The target is a plasmid pRiA4b Orf3-like domain-containing protein from Streptosporangiaceae.

Target sequence: MDTIHQLKVSLRGVQPVVWRRVHVASTANLWELHCIIQAAMGWENIHLHVFVKDWIEYGDNAKSGYDVTLARLLPKAGARLAYRYDFGDRWDHDIEVEKIHRPAKNVAYPRCSAGGRACPPEDSGGRALSGSAACP

Starting nanobody: QVQLQESGGGLVQAGGSLRLSCAASGSSFRINSMGWYRQAPGKQREFVAISSGDGTNYAGSVKGRFTISRDNAKNTVYLQMNSLEPEDTAVYYCNVFLRFAFYWGQGTQVTVSA

Here is the predicted structure of the unmutated complex.
Amino acid sequence: MDTIHQLKVSLRGVQPVVWRRVHVASTANLWELHCIIQAAMGWENIHLHVFVKDWIEYGDNAKSGYDVTLARLLPKAGARLAYRYDFGDRWDHDIEVEKIHRPAKNVAYPRCSAGGRACPPEDSGGRALSGSAACP
Amino acid sequence: QVQLQESGGGLVQAGGSLRLSCAASGSSFRINSMGWYRQAPGKQREFVAISSGDGTNYAGSVKGRFTISRDNAKNTVYLQMNSLEPEDTAVYYCNVFLRFAFYWGQGTQVTVSA
């Protein structure tokens, strides 16, 4: 029986804090999670990325994330995962499992349910931004 | 809505080759990543290959034997499968991520006989 990971994804080093709440099938692998984060942040997936858990890196130039699921890597609420996009601009994120729940009836997943602030434009040099957009 | 059409599957002897194709239609947006997964009977679906904005990636079990490529003008991804082994027998699925949704093809059967 499939469950949903409710994740809070927060961008480090940008004030005010940029964050998104996404709901992702627990069977999703780390590549799928990367795609979801890119879409939630409004980025175009044109740079390298890495996830880090317990000093183990998954992604580009690291261990494969394609065979690693959220259910296996992040099995409980409160579990945390680091995510870096663009090794030059270093968009670092904190990902926290807020809860693991059953799919809601008639709701498509993945889903972004909440967020704060617009993300920095890609290739902006890691600068803070003024923003108004959150999840659609 | 994105629609995916796979083709190119079939029966082949071990050591042979097949070329799979997956054409995406119904989207006005450029599709950044397209890829392939496979599922053998009684097993979980597993990653095979992906072509994305930052390059290509392969499962270890197919690296050096399979080559992913794409024709962006046609929104089509290809999987050239060489030196096929019986263990490659599976249904091969095309996969696309676009606009916060994953799209899957219906699958094409590849059967490799000893």

All structures and outcomes here are computed predictions, untested by experiment.

## Design 1

In the binder, F97 and F102 rest on the target helix around C35, while S52 touches target W31 and S33 grazes it. What does S33I/S52G/F97M/F102Y do?

Prediction: It is predicted to bind far worse than its parent, the starting nanobody. No reliable pose emerges, and no single change can be blamed.

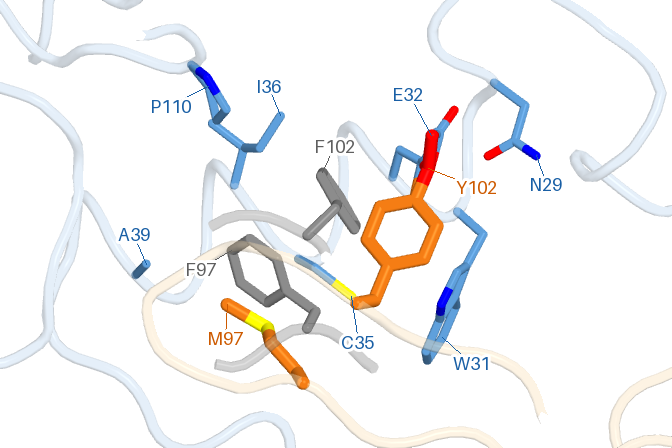
F102Y and F97M, with old side chains gray and new ones orange, near target E32, C35 and I36 in blue. Here and below, any dashes link polar atoms that lie close in one sampled model; the text follows the consensus of the predictions, so the two can differ.

## Design 2

Binder S52 touches target W31, and G55, also in the CDR2 loop, has no lasting contact. How does S52W/G55R fare?

Prediction: This design is predicted to bind far more tightly and becomes the parent. W52 spans target W31, C35, Q38, E44 and N45, while R55 lies against target I46 and L48 and forms a salt bridge with D60. Added buried surface and charge pairing may both contribute.

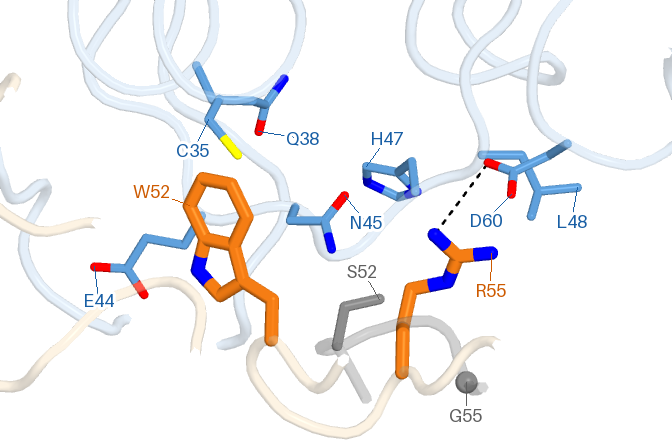
S52W and G55R among target C35, Q38, E44, L48 and D60.

## Design 3

F100, in the binder's CDR3, sits among target I36, A39, A40, P110, R111 and C112. What follows from F100T?

Prediction: The nanobody is predicted to bind much more weakly. Threonine only grazes target A39 and is probably too small for this largely nonpolar pocket.

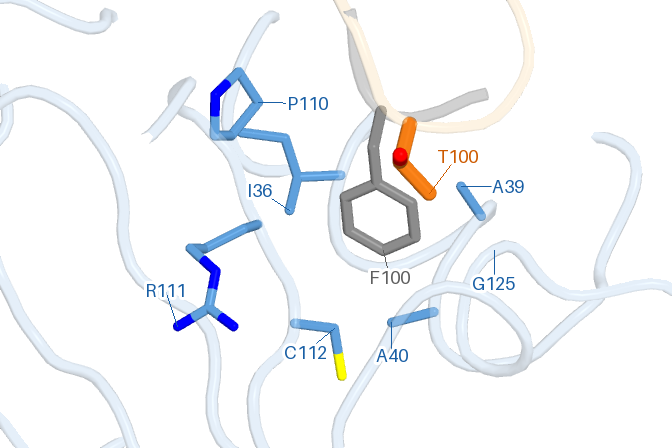
F100T beside target I36, A39 and P110.

## Design 4

What if F100H puts a different ring in that same pocket?

Prediction: It too is predicted to bind far worse. Histidine contacts only target A39, and the pose shifts. A smaller, more polar ring seems a poor substitute for phenylalanine.

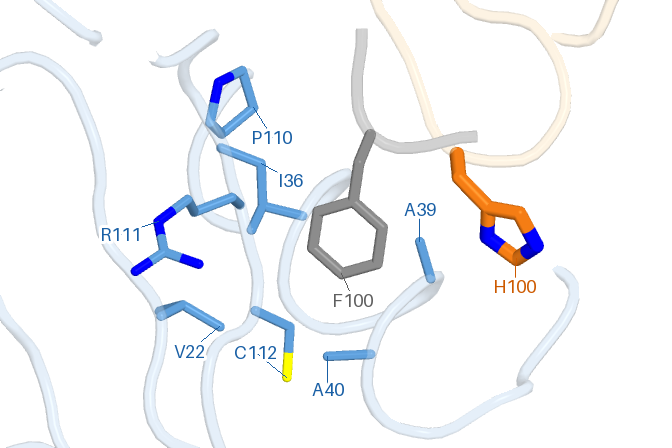
F100H near target A39, A40 and C112.

## Design 5

Binder I50, in CDR2, leans on target W31. What is the effect of I50R?

Prediction: The design is predicted to bind far more weakly. Arginine still meets W31, so the contacts do not explain the loss, though partly burying a charge may be costly.

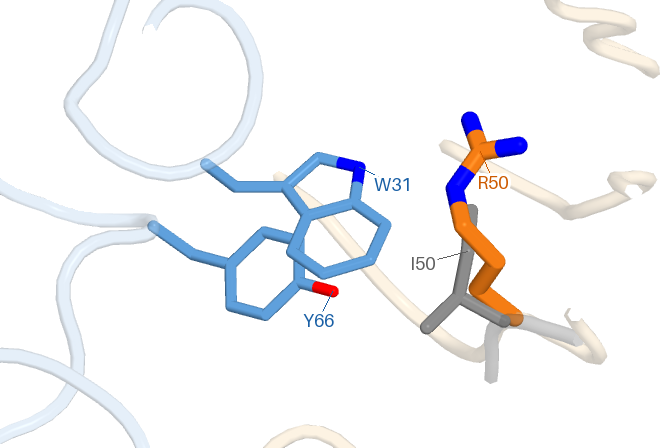
I50R with target W31 and Y66.

## Design 6

Binder R55 pairs with target D60, N57 hydrogen-bonds to target Y66, F102 covers the target helix, and R30 has no steady partner. What does R30K/R55L/N57G/F102S do?

Prediction: It is predicted to bind much worse, with no dependable pose. Removing a charge, an amide and a ring together may sacrifice too many interactions.

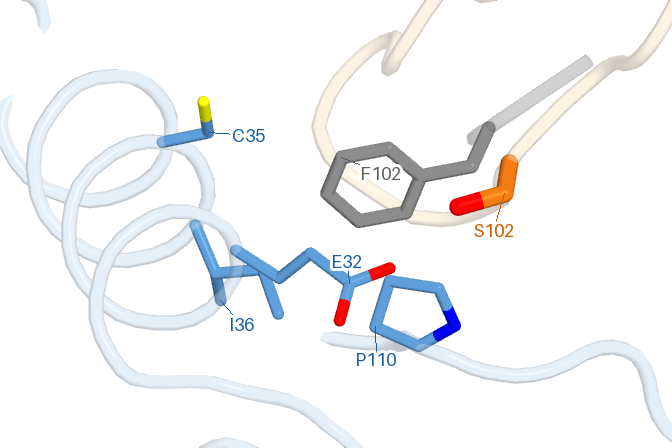
F102S laid onto the parent's pose, near target E32, C35 and I36.

## Design 7

With binder R30 lacking a steady contact and N57 bonded to target Y66, how does R30G/N57V compare?

Prediction: The pair is predicted to bind far worse. V57 touches Y66 without the hydrogen bond, and G30 has no partner. The lost bond or a looser CDR1 loop could be responsible.

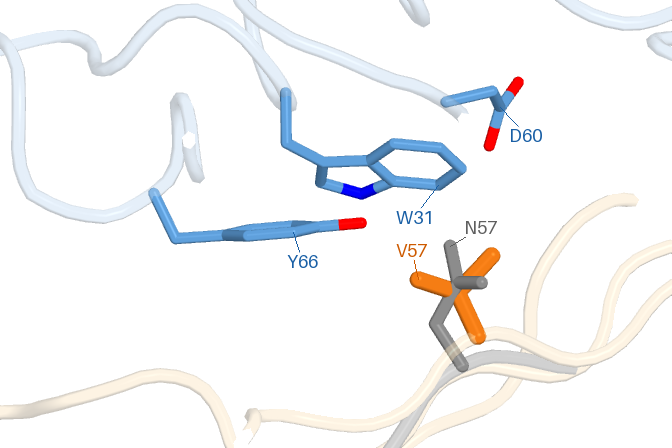
N57V beside target W31, D60 and Y66.

## Design 8

Binder F100 fills its pocket, while R30 remains unengaged. What comes of R30K/F100Y?

Prediction: This variant is predicted to bind much more weakly. Y100 keeps most pocket contacts and hydrogen-bonds to the backbone of target A40, while K30 brushes target E44. These contacts leave the drop unexplained.

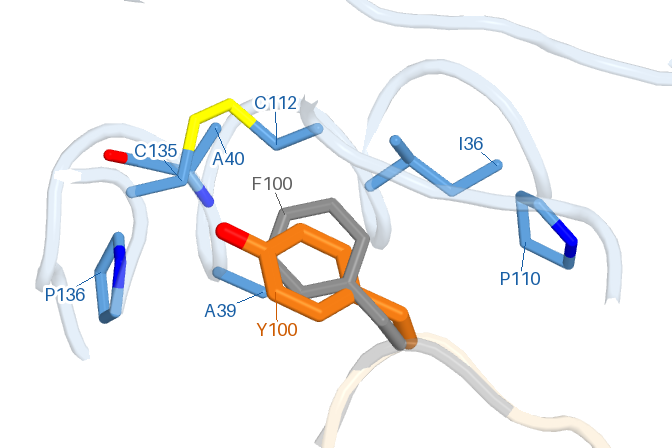
F100Y among target I36, A40, P110 and C112.

## Design 9

Binder W52 stretches from target W31 to N45, whereas R30, G53 and R99 make no lasting contact. What happens with R30G/W52K/G53N/R99G?

Prediction: It is predicted to bind far worse and cannot be placed reliably. Losing the broad tryptophan ring is a plausible cause, though the new glycines may also loosen the loops.

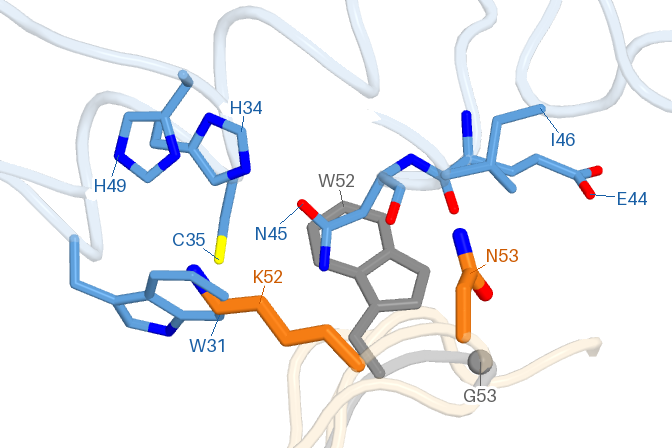
W52K and G53N laid onto the parent's pose, near target W31, E44 and I46.

## Design 10

Binder G53, in CDR2, has no steady partner. What does G53N do alone?

Prediction: The design is predicted to bind better and becomes the parent. N53 touches target I46 and hydrogen-bonds to its backbone, and binder W52 now reaches target L48. An amide probably suits the exposed backbone of this loop.

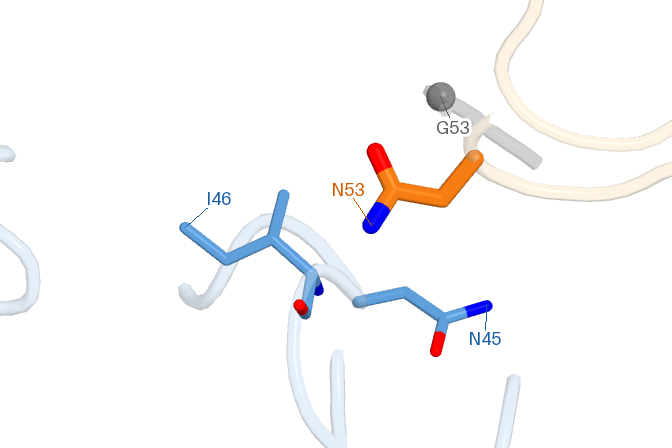
G53N beside target N45 and I46.

## Design 11

Binder N32 and N53 bond to the backbone of the target's E44–I46 loop, while F97 and F102 lie on its helix. How does N32Y/N53K/F97Y/F102S fare?

Prediction: It is predicted to bind worse, in a different pose. Y32 and Y97 meet target A39, K53 pairs with target E44, and S102 bonds to target P110. These contacts apparently fail to repay those lost.

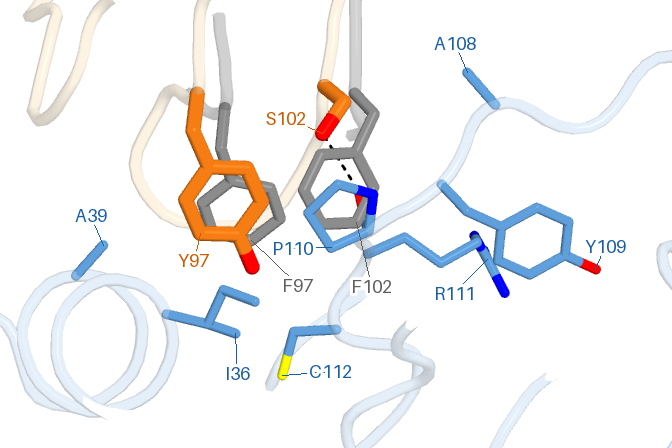
F97Y and F102S near target I36, A39 and P110, with the parent laid onto the new pose.

## Design 12

Binder S33 grazes target W31, N57 bonds to target Y66, and F100 and F102 both touch target I36 and P110. What about S33I/N57Q/F100Y/F102Y?

Prediction: The result is predicted to bind far more weakly, and its pose is uncertain. Hydroxyls may suit the nonpolar patch poorly, but their effect is not isolated.

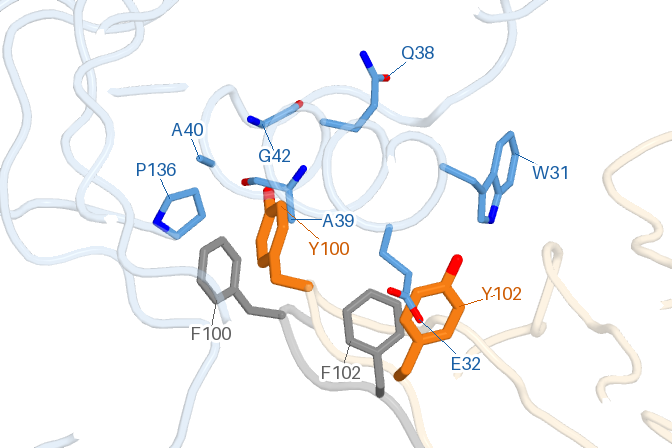
F100Y and F102Y laid onto the parent's pose, near target E32, A39 and A40.

## Design 13

Binder R30 brushes target E44, I50 touches target W31 and Y66, and F100 and F102 share target I36. Where does R30S/I50L/F100L/F102Y lead?

Prediction: It is predicted to bind much worse, without a trustworthy pose. Leucine preserves nonpolar character, so shape may matter too, although any of the changes could contribute.

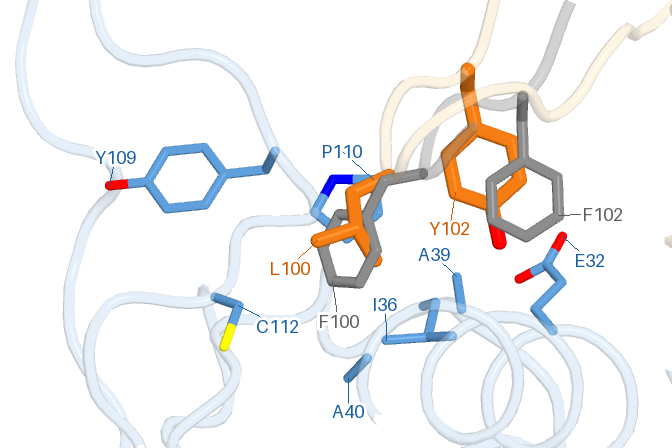
F100L and F102Y near target I36, A39 and P110.

## Design 14

Binder N32 bonds to the backbone of target E44 and N45, I50 meets target W31, and F100 and F102 cover the helix. What does N32S/I50L/F100M/F102V do?

Prediction: This design is predicted to bind far worse, and no clear pose is found. Methionine and valine perhaps cannot replace flat rings, and serine may fall short of the loop.

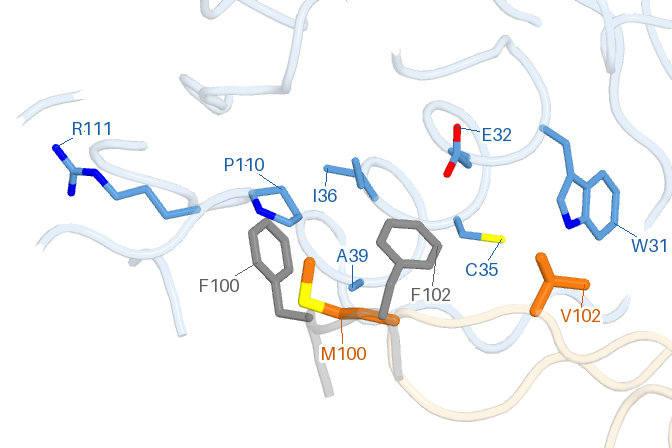
F100M and F102V near target E32, I36 and P110.

## Design 15

Binder N32 holds the target loop's backbone and N57 bonds to target Y66, while F29 and D54 lack steady contacts. How does F29S/N32K/D54G/N57V compare?

Prediction: It is predicted to bind more tightly and becomes the parent. K32 forms a salt bridge with target E44, V57 nestles against target W31, D60 and Y66, and S29 and G54 stay unengaged. A more positive binder may suit this acidic surface. N57V also appeared in design 7, so the accompanying changes seem to matter.

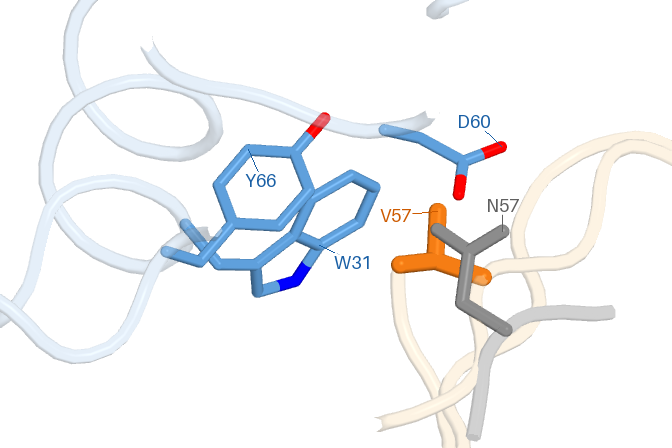
N57V among target W31, D60 and Y66.

## Design 16

Binder S33 now hydrogen-bonds to target W31, T56 grazes target D60, and F97 and F102 rest on target C35. What follows from S33Y/T56P/F97I/F102I?

Prediction: The variant is predicted to bind far more weakly, with no settled pose. Crowding at position 33, a constrained CDR2 or the missing CDR3 rings could each explain it.

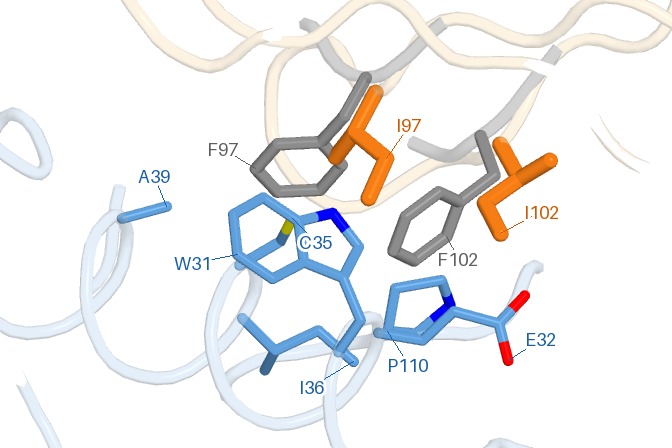
F102I and F97I laid onto the parent's pose, near target C35, I36 and A39.

## Design 17

Binder I50 touches target W31, and R55 lies along target N45, I46 and L48. What does I50W/R55N do?

Prediction: It is predicted to bind about as well as the parent, which is kept. W50 reaches target N29 and Y66 besides W31, while N55 trades packing for a hydrogen bond to the backbone of target N45. Gains and losses may cancel.

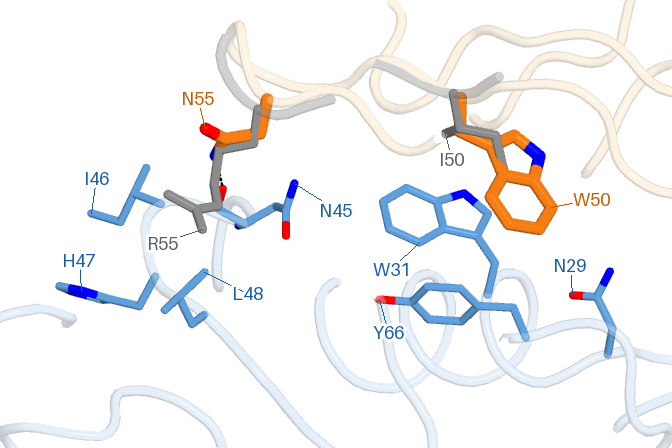
R55N and I50W with target N29, W31, N45 and Y66.

## Design 18

Binder W52, N53 and R55 line the target loop around E44 and N45, and F100 occupies its pocket. How does W52K/N53G/R55G/F100L fare?

Prediction: It is predicted to bind much worse and has no reliable placement, probably because loop and pocket contacts are disturbed together.

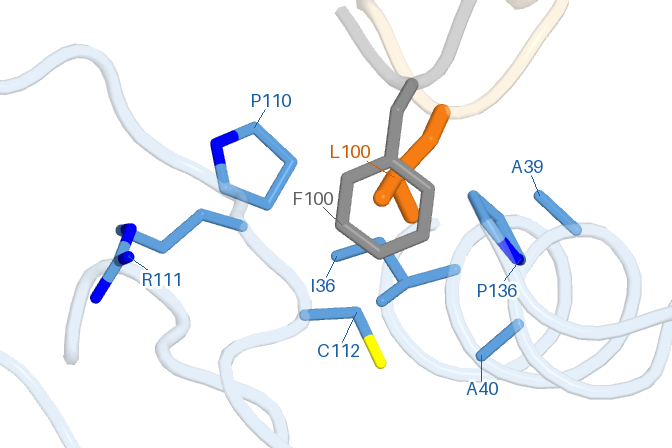
F100L among target I36, A39, P110 and C112.

## What the predictions favor

The best overall is design 15, which carries F29S/N32K/S52W/G53N/D54G/G55R/N57V and is predicted to bind far better than the start.

Final sequence: QVQLQESGGGLVQAGGSLRLSCAASGSSSRIKSMGWYRQAPGKQREFVAISWNGRTVYAGSVKGRFTISRDNAKNTVYLQMNSLEPEDTAVYYCNVFLRFAFYWGQGTQVTVSA

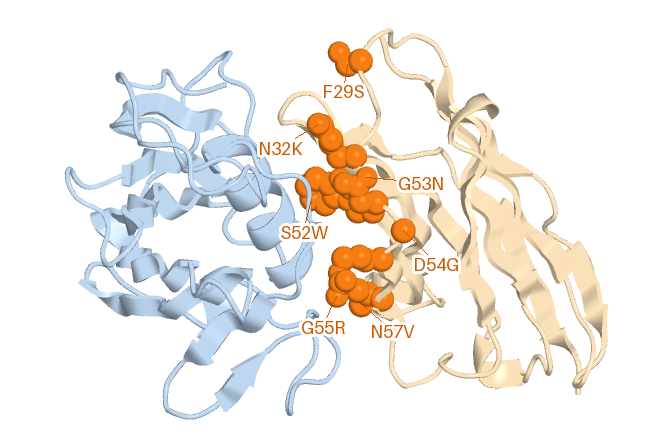
The final complex, with the target pale blue, the binder pale orange and side chains that differ from the start as orange spheres.

The predictions favor phenylalanine at binder position 100, in the pocket formed around target I36, A39 and P110. Binder F97 and F102 cover the adjoining helix and seem worth keeping, though neither was changed alone.

In CDR2, they favor a broad ring at 52 against target W31 and N45, introduced together with arginine at 55, and asparagine at 53 to bond to the target backbone. Position 50 appears to need a nonpolar side chain. Lysine at 32 facing target E44 and valine at 57 against target Y66 are supported only as part of a group.

The changes to avoid, on these predictions, are small or polar residues at binder position 100, arginine at 50, and combinations that strip the rings from 52, 97 or 102.